# Reading nanobody variants against a redoxin domain

The most distinctive residue at this site is a valine on a target helix, around which the starting nanobody gathers a cluster of aliphatic and aromatic side chains. The target is a redoxin domain-containing protein from Alphaproteobacteria. All structures and outcomes here are computed from models of the interface, and none is measured.

Target sequence: MLKPGTKIPELEFPLLAGGSWALQPEANARLRLISFYRGAFCGFCTRFMQQLNDLHTEFAELGIDLAGVSVDSRAVAQAWAKKNQIDKVSVGYGLLRKDVEACGIFASHFSRDGQELYFAEPALWLVKPDGELYLTIQSSVSCGRPDLESLVAGLKLLAVQGFPTRGNA

Starting nanobody: DVQLVESGGGLVQAGGSLRLSCAASGFTFSSYVMYWGRQAPGKGREWVSGILSDGSVTAYASSVKGRFTISRDNAKNTLYLQMNNLKPEDTALYYCARLSTLRLNPGYWGQGTQVTVSS

The two are predicted to dock like this:
């Protein structure tokens, strides 16, 4: 599990809209919120991502860009995003097992209808422009996610305080 | 180019008041969290106050809470700091910053406006 105040490992994944998600150092770069989710099969993930999508403007006003990513293939992620009208969050796909492990994110493996599935369990990161992990929330199970309205309210206060580093003692 | 120009500083007796202004240009001011910071002689830069893009949330350093009021006029692209009941320890160079510039090296700060509080 990564410690807040440290730099995240190298992380890159392709986006449905084209190109890839990766950190790029810039003086005026924005913070990046990354929702690691279990995949299209997960109803809790879908609802959470829809809520995140609906709050896009609130996050944007705090200087926060939104991304979501799973191990799903491009085709599965694209169909899922279209069906669920997730169009304001940058949707990534094809998250590699090695990156899940390097990021310290919990993962599960099980069979469904005779098919084997590997997937990341829910995690939420807020990353500063220089790659510093500012906020991390992780769960080993599907139902462990923050209330997004409360998270936004708290982030507003943290933003006006200049995003002071916490949790690094 | 982003430009932040501070004004309104000066010499004032303890207990007095000043109002600082920060004129912003080169970006969509109404979309950004804004900050006031200060640097006293021989000290590092200190966060003083911050304000949400729509003005609805503010925060203050404990040393100035109750005496200073941050505000913004998004129609005029201007940030303000009303400073009341000034103390000699408030003597500093005051500067504004926007979100994503708080971790500036010296090259990203404006020239600032000097506030000097005499006893």

Numbering runs sequentially along each chain and follows no antibody scheme. The valine is target Val160, surrounded by binder Val33 and Tyr35 from CDR1 and Leu52, Val57 and Ala59 from CDR2, while framework Trp47 hydrogen-bonds to its backbone. In CDR3, Leu99 rests against target Leu62 and Phe163, Arg98 hydrogen-bonds to target Asn28, Arg103 pairs with target Glu132, and Tyr108 meets target Ala27.

Each variant is built on the reference, meaning the best design so far, and compared with it. All replacements are in the binder.

## 1. Tyr35→Arg

With Tyr35→Arg in CDR1, predicted binding is far weaker. The tyrosine hydrogen-bonds to the backbone of target Ala159 and lies against Val160 and Gly162, whereas the arginine variant has no reliable placement. Arginine can donate hydrogen bonds too, but its flexible, charged chain is probably a poor substitute for a ring on this nonpolar patch.

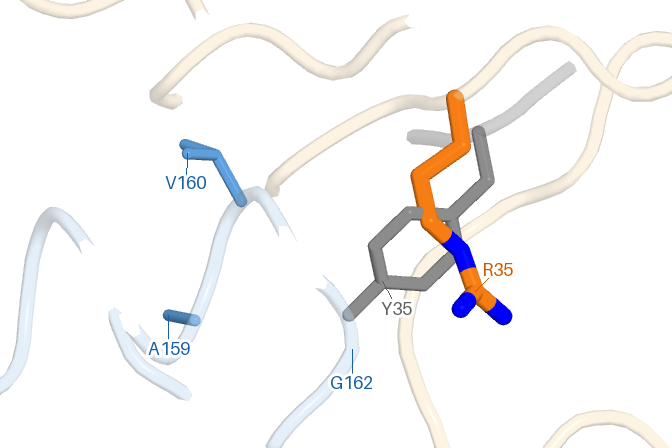
Tyr35→Arg beside target Ala159, Val160 and Gly162, with the old side chain in gray, the new one in orange and target residues in blue. In every panel, a dashed line is a polar contact in that particular model; the text follows the consensus of the predictions, so the two can differ.

## 2. Thr101→Leu

Thr101→Leu in CDR3 is predicted to bind about as well as the reference. Threonine has no consistent partner, while leucine reaches target Arg30, Leu31 and Pro129. The added contact brings no clear advantage, so the starting design stays.

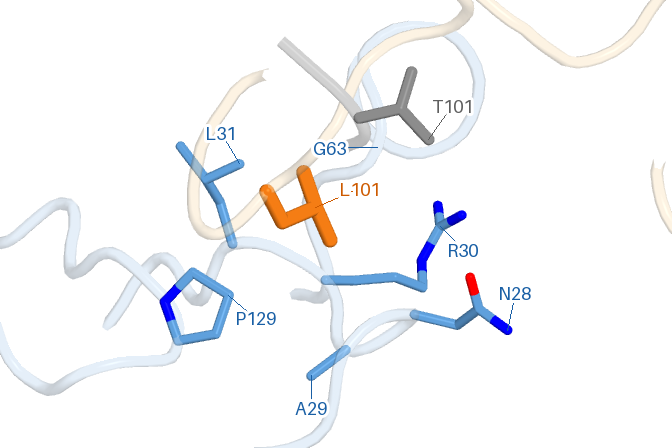
Thr101→Leu near target Arg30, Leu31 and Pro129, with the old binder superimposed on the new pose.

## 3. Ile51→Arg/Ser53→Leu

The CDR2 pair Ile51→Arg/Ser53→Leu is predicted to bind far worse. Ile51 only grazes target Val160, Ser53 makes no lasting contact, and the variant cannot be positioned with confidence. Lost contacts explain little here. Position 51 usually faces the nanobody core, so a charge might disturb the fold, but either replacement could be responsible.

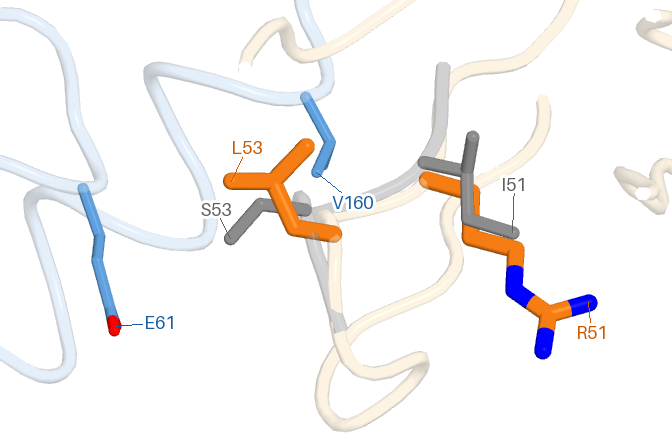
Ile51→Arg/Ser53→Leu with target Glu61 and Val160.

## 4. Ser100→Asn

Predicted binding is stronger with Ser100→Asn in CDR3, and this variant becomes the reference. Serine brushes target Ala27, Asn28 and Ala29, yet asparagine has no steady partner, and binder Ala59 also loses its contact with target Val160. The contacts do not explain the gain, though an effect on loop shape is possible.

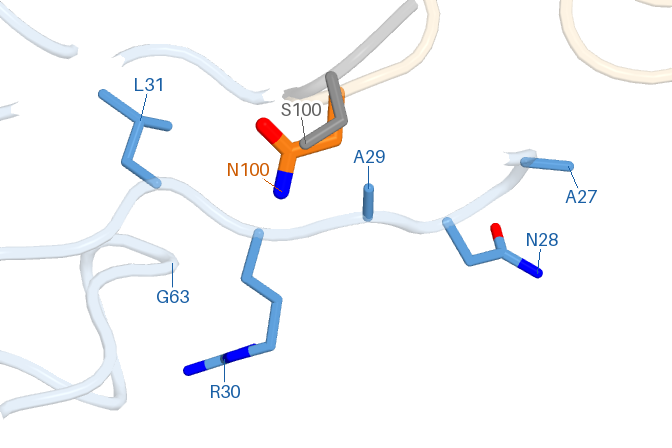
Ser100→Asn near target Ala27, Asn28, Ala29 and Arg30.

## 5. Gly50→Phe

Gly50→Phe, at the start of CDR2, makes predicted binding much weaker. Glycine sits just within reach of target Val160, and with phenylalanine no dependable complex emerges. The likely reason is space: having no side chain here may be what lets the target helix approach.

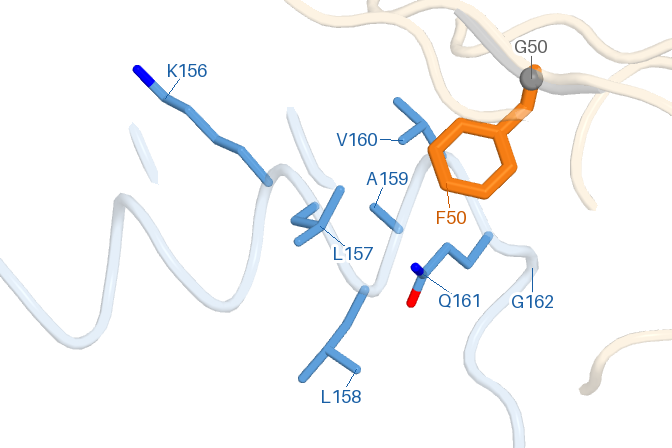
Gly50→Phe overlaid on the earlier pose, beside target Lys156 through Gly162.

## 6. Tyr35→Asn

The Tyr35→Asn variant is predicted to bind far worse. It has no trustworthy pose in which to replace the tyrosine's hydrogen bond to target Ala159 or its packing against Val160 and Gly162. Asparagine is polar but much shorter. Together with the arginine result, this suggests that the ring's shape and reach matter beyond simple hydrogen-bonding ability.

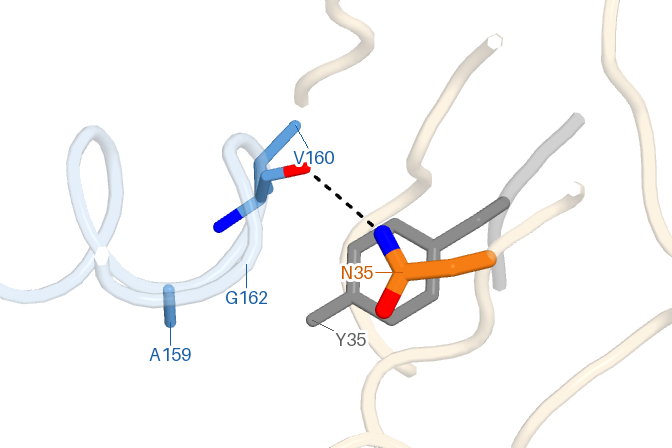
Tyr35→Asn with target Ala159, Val160 and Gly162.

## 7. Val33→Met/Leu99→Met

Combining Val33→Met in CDR1 with Leu99→Met in CDR3 gives far weaker predicted binding. In the reference, Val33 fits against target Ala159 and Val160, and Leu99 against target Phe163. The variant's placement is uncertain. Both replacements stay hydrophobic, so the longer, more flexible shape may be the problem at either position or both.

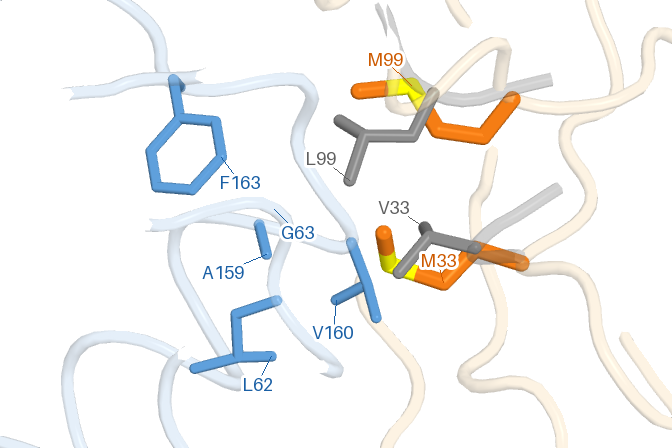
Val33→Met/Leu99→Met with target Leu62, Ala159, Val160 and Phe163.

## 8. Leu52→Glu

With Leu52→Glu in CDR2, the nanobody is predicted to bind much worse. Leucine covers target Lys156 and Val160. Glutamate could in principle pair with that lysine, but the model finds no convincing arrangement. Placing a carboxylate against the valine probably costs more than a salt bridge could return.

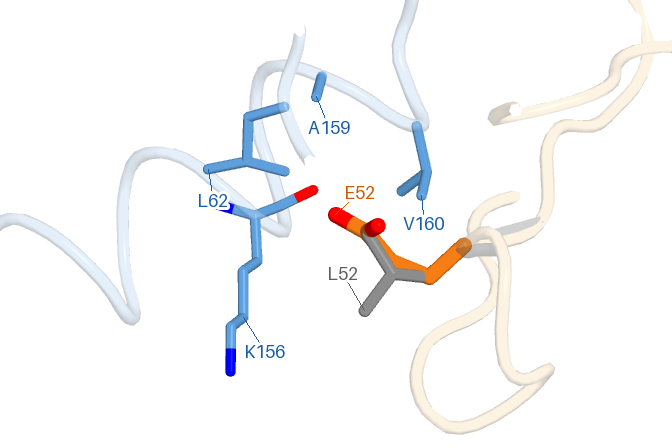
Leu52→Glu overlaid on the earlier pose, near target Leu62, Lys156 and Val160.

## 9. Leu99→Val/Asn100→Asp

Leu99→Val/Asn100→Asp in CDR3 leaves predicted binding essentially unchanged. Position 99 trades target Phe163 for Leu62, and the previously unengaged position 100 forms a salt bridge with target Arg30. Binder Ala59 also gains contact with target Val160 and Gln161. Gains and losses may cancel, and neither replacement is carried forward.

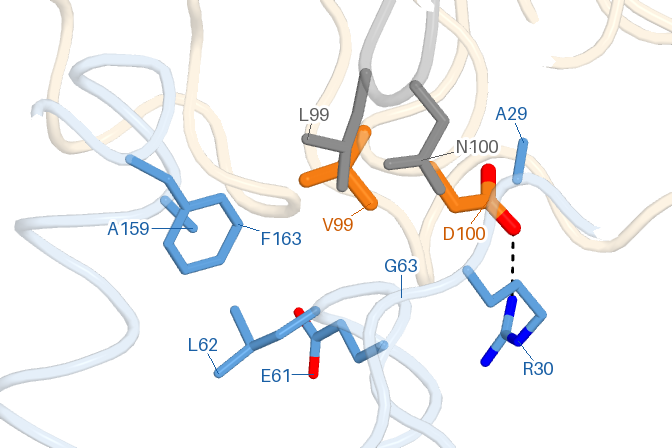
Leu99→Val/Asn100→Asp with target Arg30, Leu62 and Phe163.

## 10. Thr58→Val

Thr58→Val in CDR2 makes no real difference to predicted binding and is not kept. Both side chains only skim target Val160. They are nearly the same shape, so the threonine hydroxyl appears to matter little here.

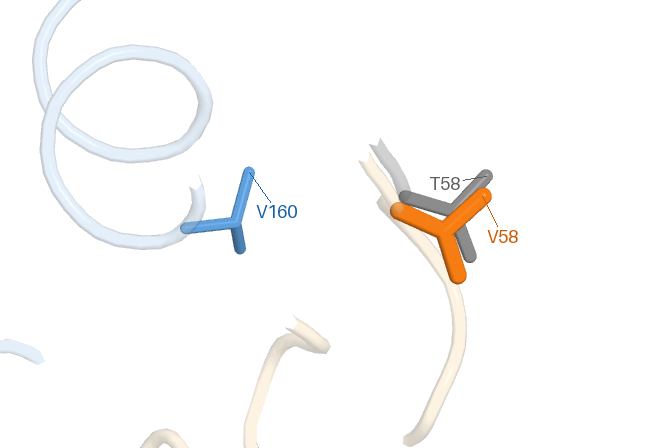
Thr58→Val beside target Val160.

## 11. Thr101→Leu/Arg103→Lys

The CDR3 pair Thr101→Leu/Arg103→Lys is predicted to bind better, and both join Asn100 in the reference. Leu101 lightly touches target Ala29 and Pro129, where threonine had no stable contact. Position 103 gives up a salt bridge, by now with target Asp130, for a glancing contact with Lys128.

These contacts do not account for the improvement. Thr101→Leu alone is neutral in variant 2, which hints at the lysine or the combination, but that comparison lacks Asn100 and cannot settle the credit.

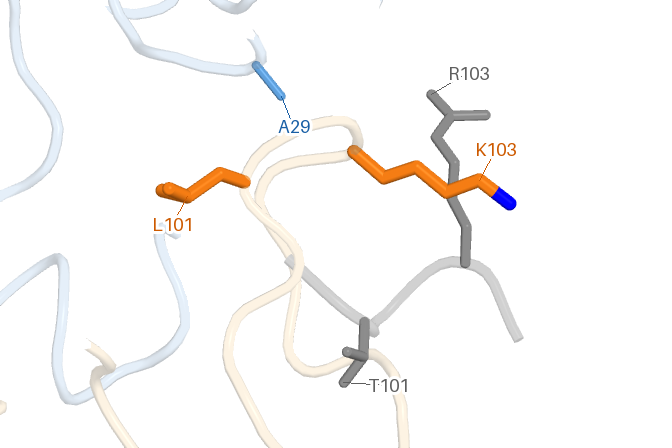
Thr101→Leu/Arg103→Lys near target Ala29, with the old binder superimposed on the new pose.

## 12. Leu99→Thr

Predicted binding is far weaker with Leu99→Thr. Leucine leans on target Phe163, while threonine merely brushes Ala29, and the nanobody shifts. Binder Asn100 now hydrogen-bonds to the backbone of target Gly162, and binder Leu101 settles on target Pro129. In exchange, Trp47 loses its hydrogen bond to target Val160, Val57 leaves target Lys156, and Leu104 leaves target Leu31.

Similarly shaped valine is tolerated in variant 9, albeit alongside Asp100, so threonine's polarity is a plausible cause.

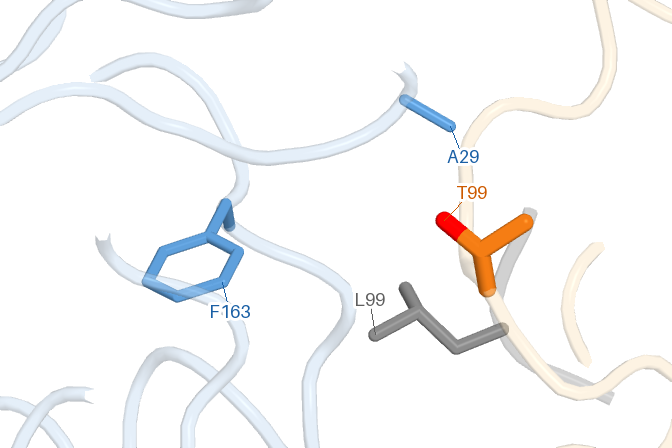
Leu99→Thr with target Ala29 and Phe163.

## 13. Gly50→Thr/Leu104→Val

Gly50→Thr/Leu104→Val, spanning CDR2 and CDR3, is predicted to bind far worse. In the reference, Gly50 lies next to target Val160, and Leu104 nestles among target Leu31, Lys128 and Phe163. The variant yields no reliable complex. Threonine may crowd the helix and valine may fall short of its patch, but the effects cannot be separated.

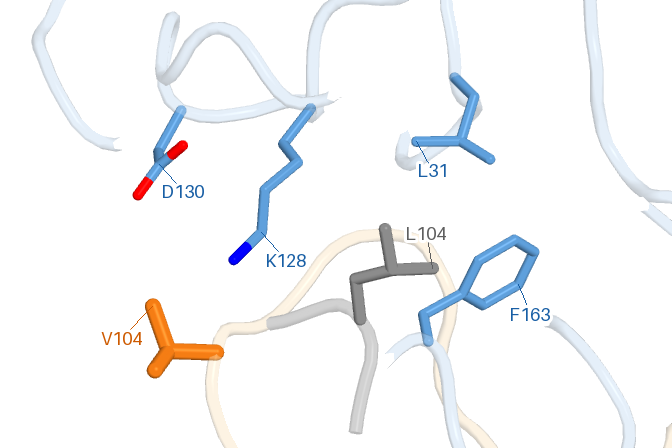
Leu104→Val overlaid on the earlier pose, with target Leu31, Lys128 and Phe163.

## 14. Ser53→Asp/Leu102→Trp

With Ser53→Asp in CDR2 and Leu102→Trp in CDR3, predicted binding drops steeply. Ser53 grazes target Glu61 and Leu102 rests on target Pro129, while the variant has no well-defined position. Repulsion between aspartate and the glutamate could contribute, as could the bulk of tryptophan against the target loop.

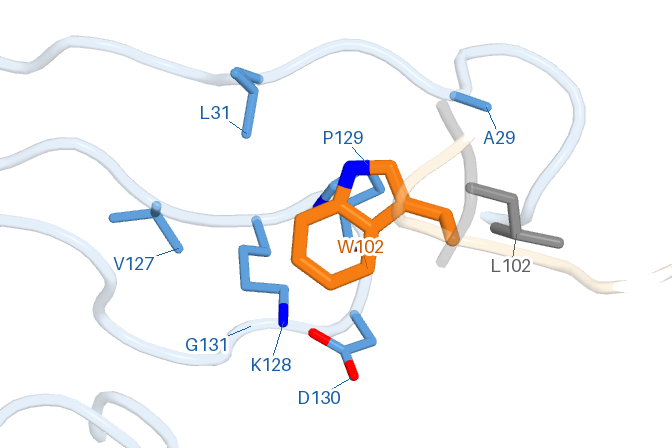
Leu102→Trp overlaid on the earlier pose, near target Lys128, Pro129 and Asp130.

## 15. Leu104→Ile

The Leu104→Ile variant is predicted to bind worse. Leucine's contacts with target Leu31, Lys128 and Phe163 give way to no consistent contact, and binder Val57 comes off target Lys156. Because these side chains are isomers, shape is the likely issue: branching next to the backbone may change the loop or keep the tip from reaching the patch.

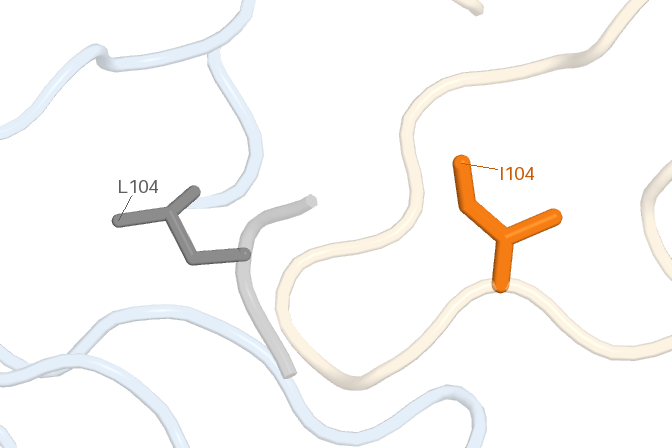
Leu104→Ile, with the old binder superimposed on the new pose.

## 16. Asn105→Arg

Asn105→Arg in CDR3 gives stronger predicted binding and enters the reference. Both residues make only faint contact with target Gly162, so direct contacts offer no explanation. Longer-range electrostatics or loop conformation might play a part.

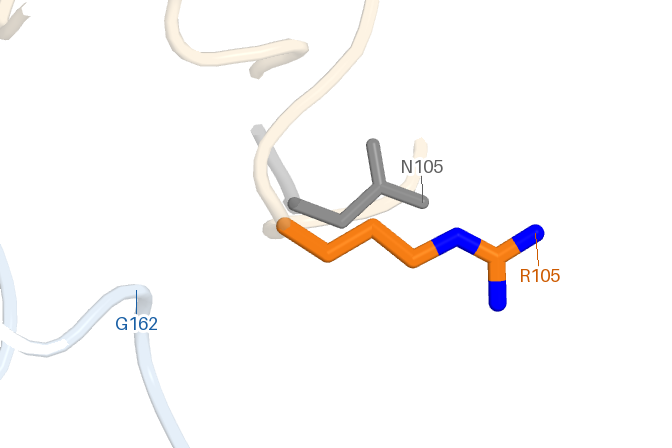
Asn105→Arg beside target Gly162.

## 17. Gly50→Phe

On the updated reference, Gly50→Phe is again predicted to bind far worse. Glycine still borders target Val160, and phenylalanine still leaves the docking unresolved. The CDR3 replacements made since variant 5 apparently create no room for a ring here.

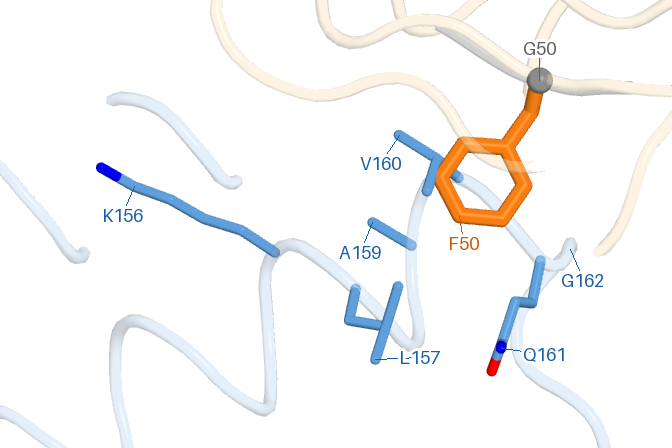
Gly50→Phe overlaid on the earlier pose, near target Ala159, Val160 and Gln161.

## 18. Ile51→Leu/Leu52→Phe

Predicted binding stays about level with Ile51→Leu/Leu52→Phe in CDR2, so the reference stands. Position 51 keeps its marginal contact with target Val160. Phe52 covers target Lys156 and Val160 as leucine does, and extends to Leu62. Set against glutamate in variant 8, this suggests that position 52 accepts extra nonpolar bulk more readily than a negative charge.

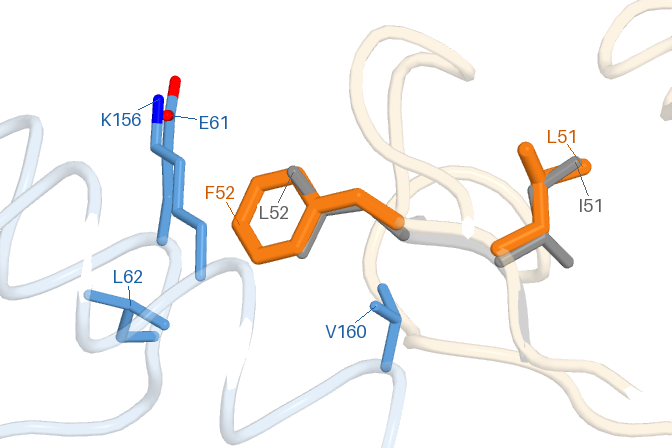
Ile51→Leu/Leu52→Phe with target Glu61, Leu62, Lys156 and Val160.

## The resulting design and what the target favors

The best design is variant 16, which carries Ser100→Asn/Thr101→Leu/Arg103→Lys/Asn105→Arg and is predicted to bind far better than the start.

Final sequence: DVQLVESGGGLVQAGGSLRLSCAASGFTFSSYVMYWGRQAPGKGREWVSGILSDGSVTAYASSVKGRFTISRDNAKNTLYLQMNNLKPEDTALYYCARLNLLKLRPGYWGQGTQVTVSS

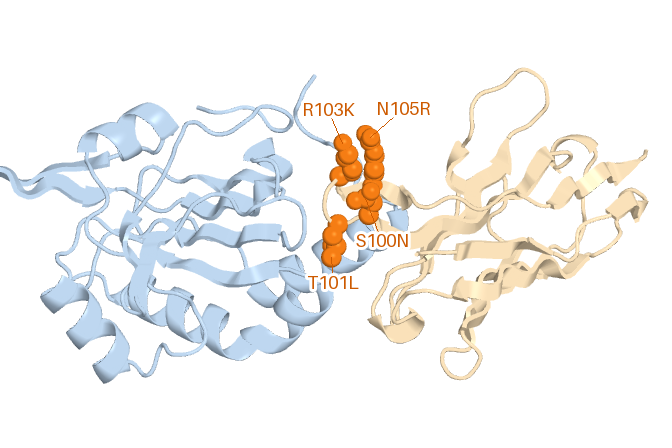
The whole final complex, with the target in pale blue, the binder in pale orange and side chains that differ from the start as orange spheres.

Its confidently modelled interface has two parts. Binder Val33, Tyr35, Trp47, Leu52 and Val57 enclose the end of the target helix around Val160, with Tyr35 and Trp47 hydrogen-bonding to its backbone. CDR3 covers the adjoining surface: Leu99 meets target Phe163, and Leu104 sits among target Leu31, Lys128, Tyr134 and Phe163. Around them, Leu102 touches target Glu26, Pro106 lies on target Gly162, and Lys103 hydrogen-bonds through its backbone to target Lys128.

In the binder, the predictions favor tyrosine at 35, glycine at 50, nonpolar side chains at 52 and 99, and leucine in particular at 104. They disfavor trading the ring at 35 for a charged or small polar group, adding bulk at 50, placing an acid at 52 or threonine at 99, and branching near the backbone at 104. New contacts alone are a poor guide, since several variants add them without predicted benefit. The favored approach is to preserve the close hydrophobic fit around target Val160 and Phe163 and to vary the CDR3 positions at its edge, where Asn100, the Leu101/Lys103 pair and Arg105 improve predicted binding.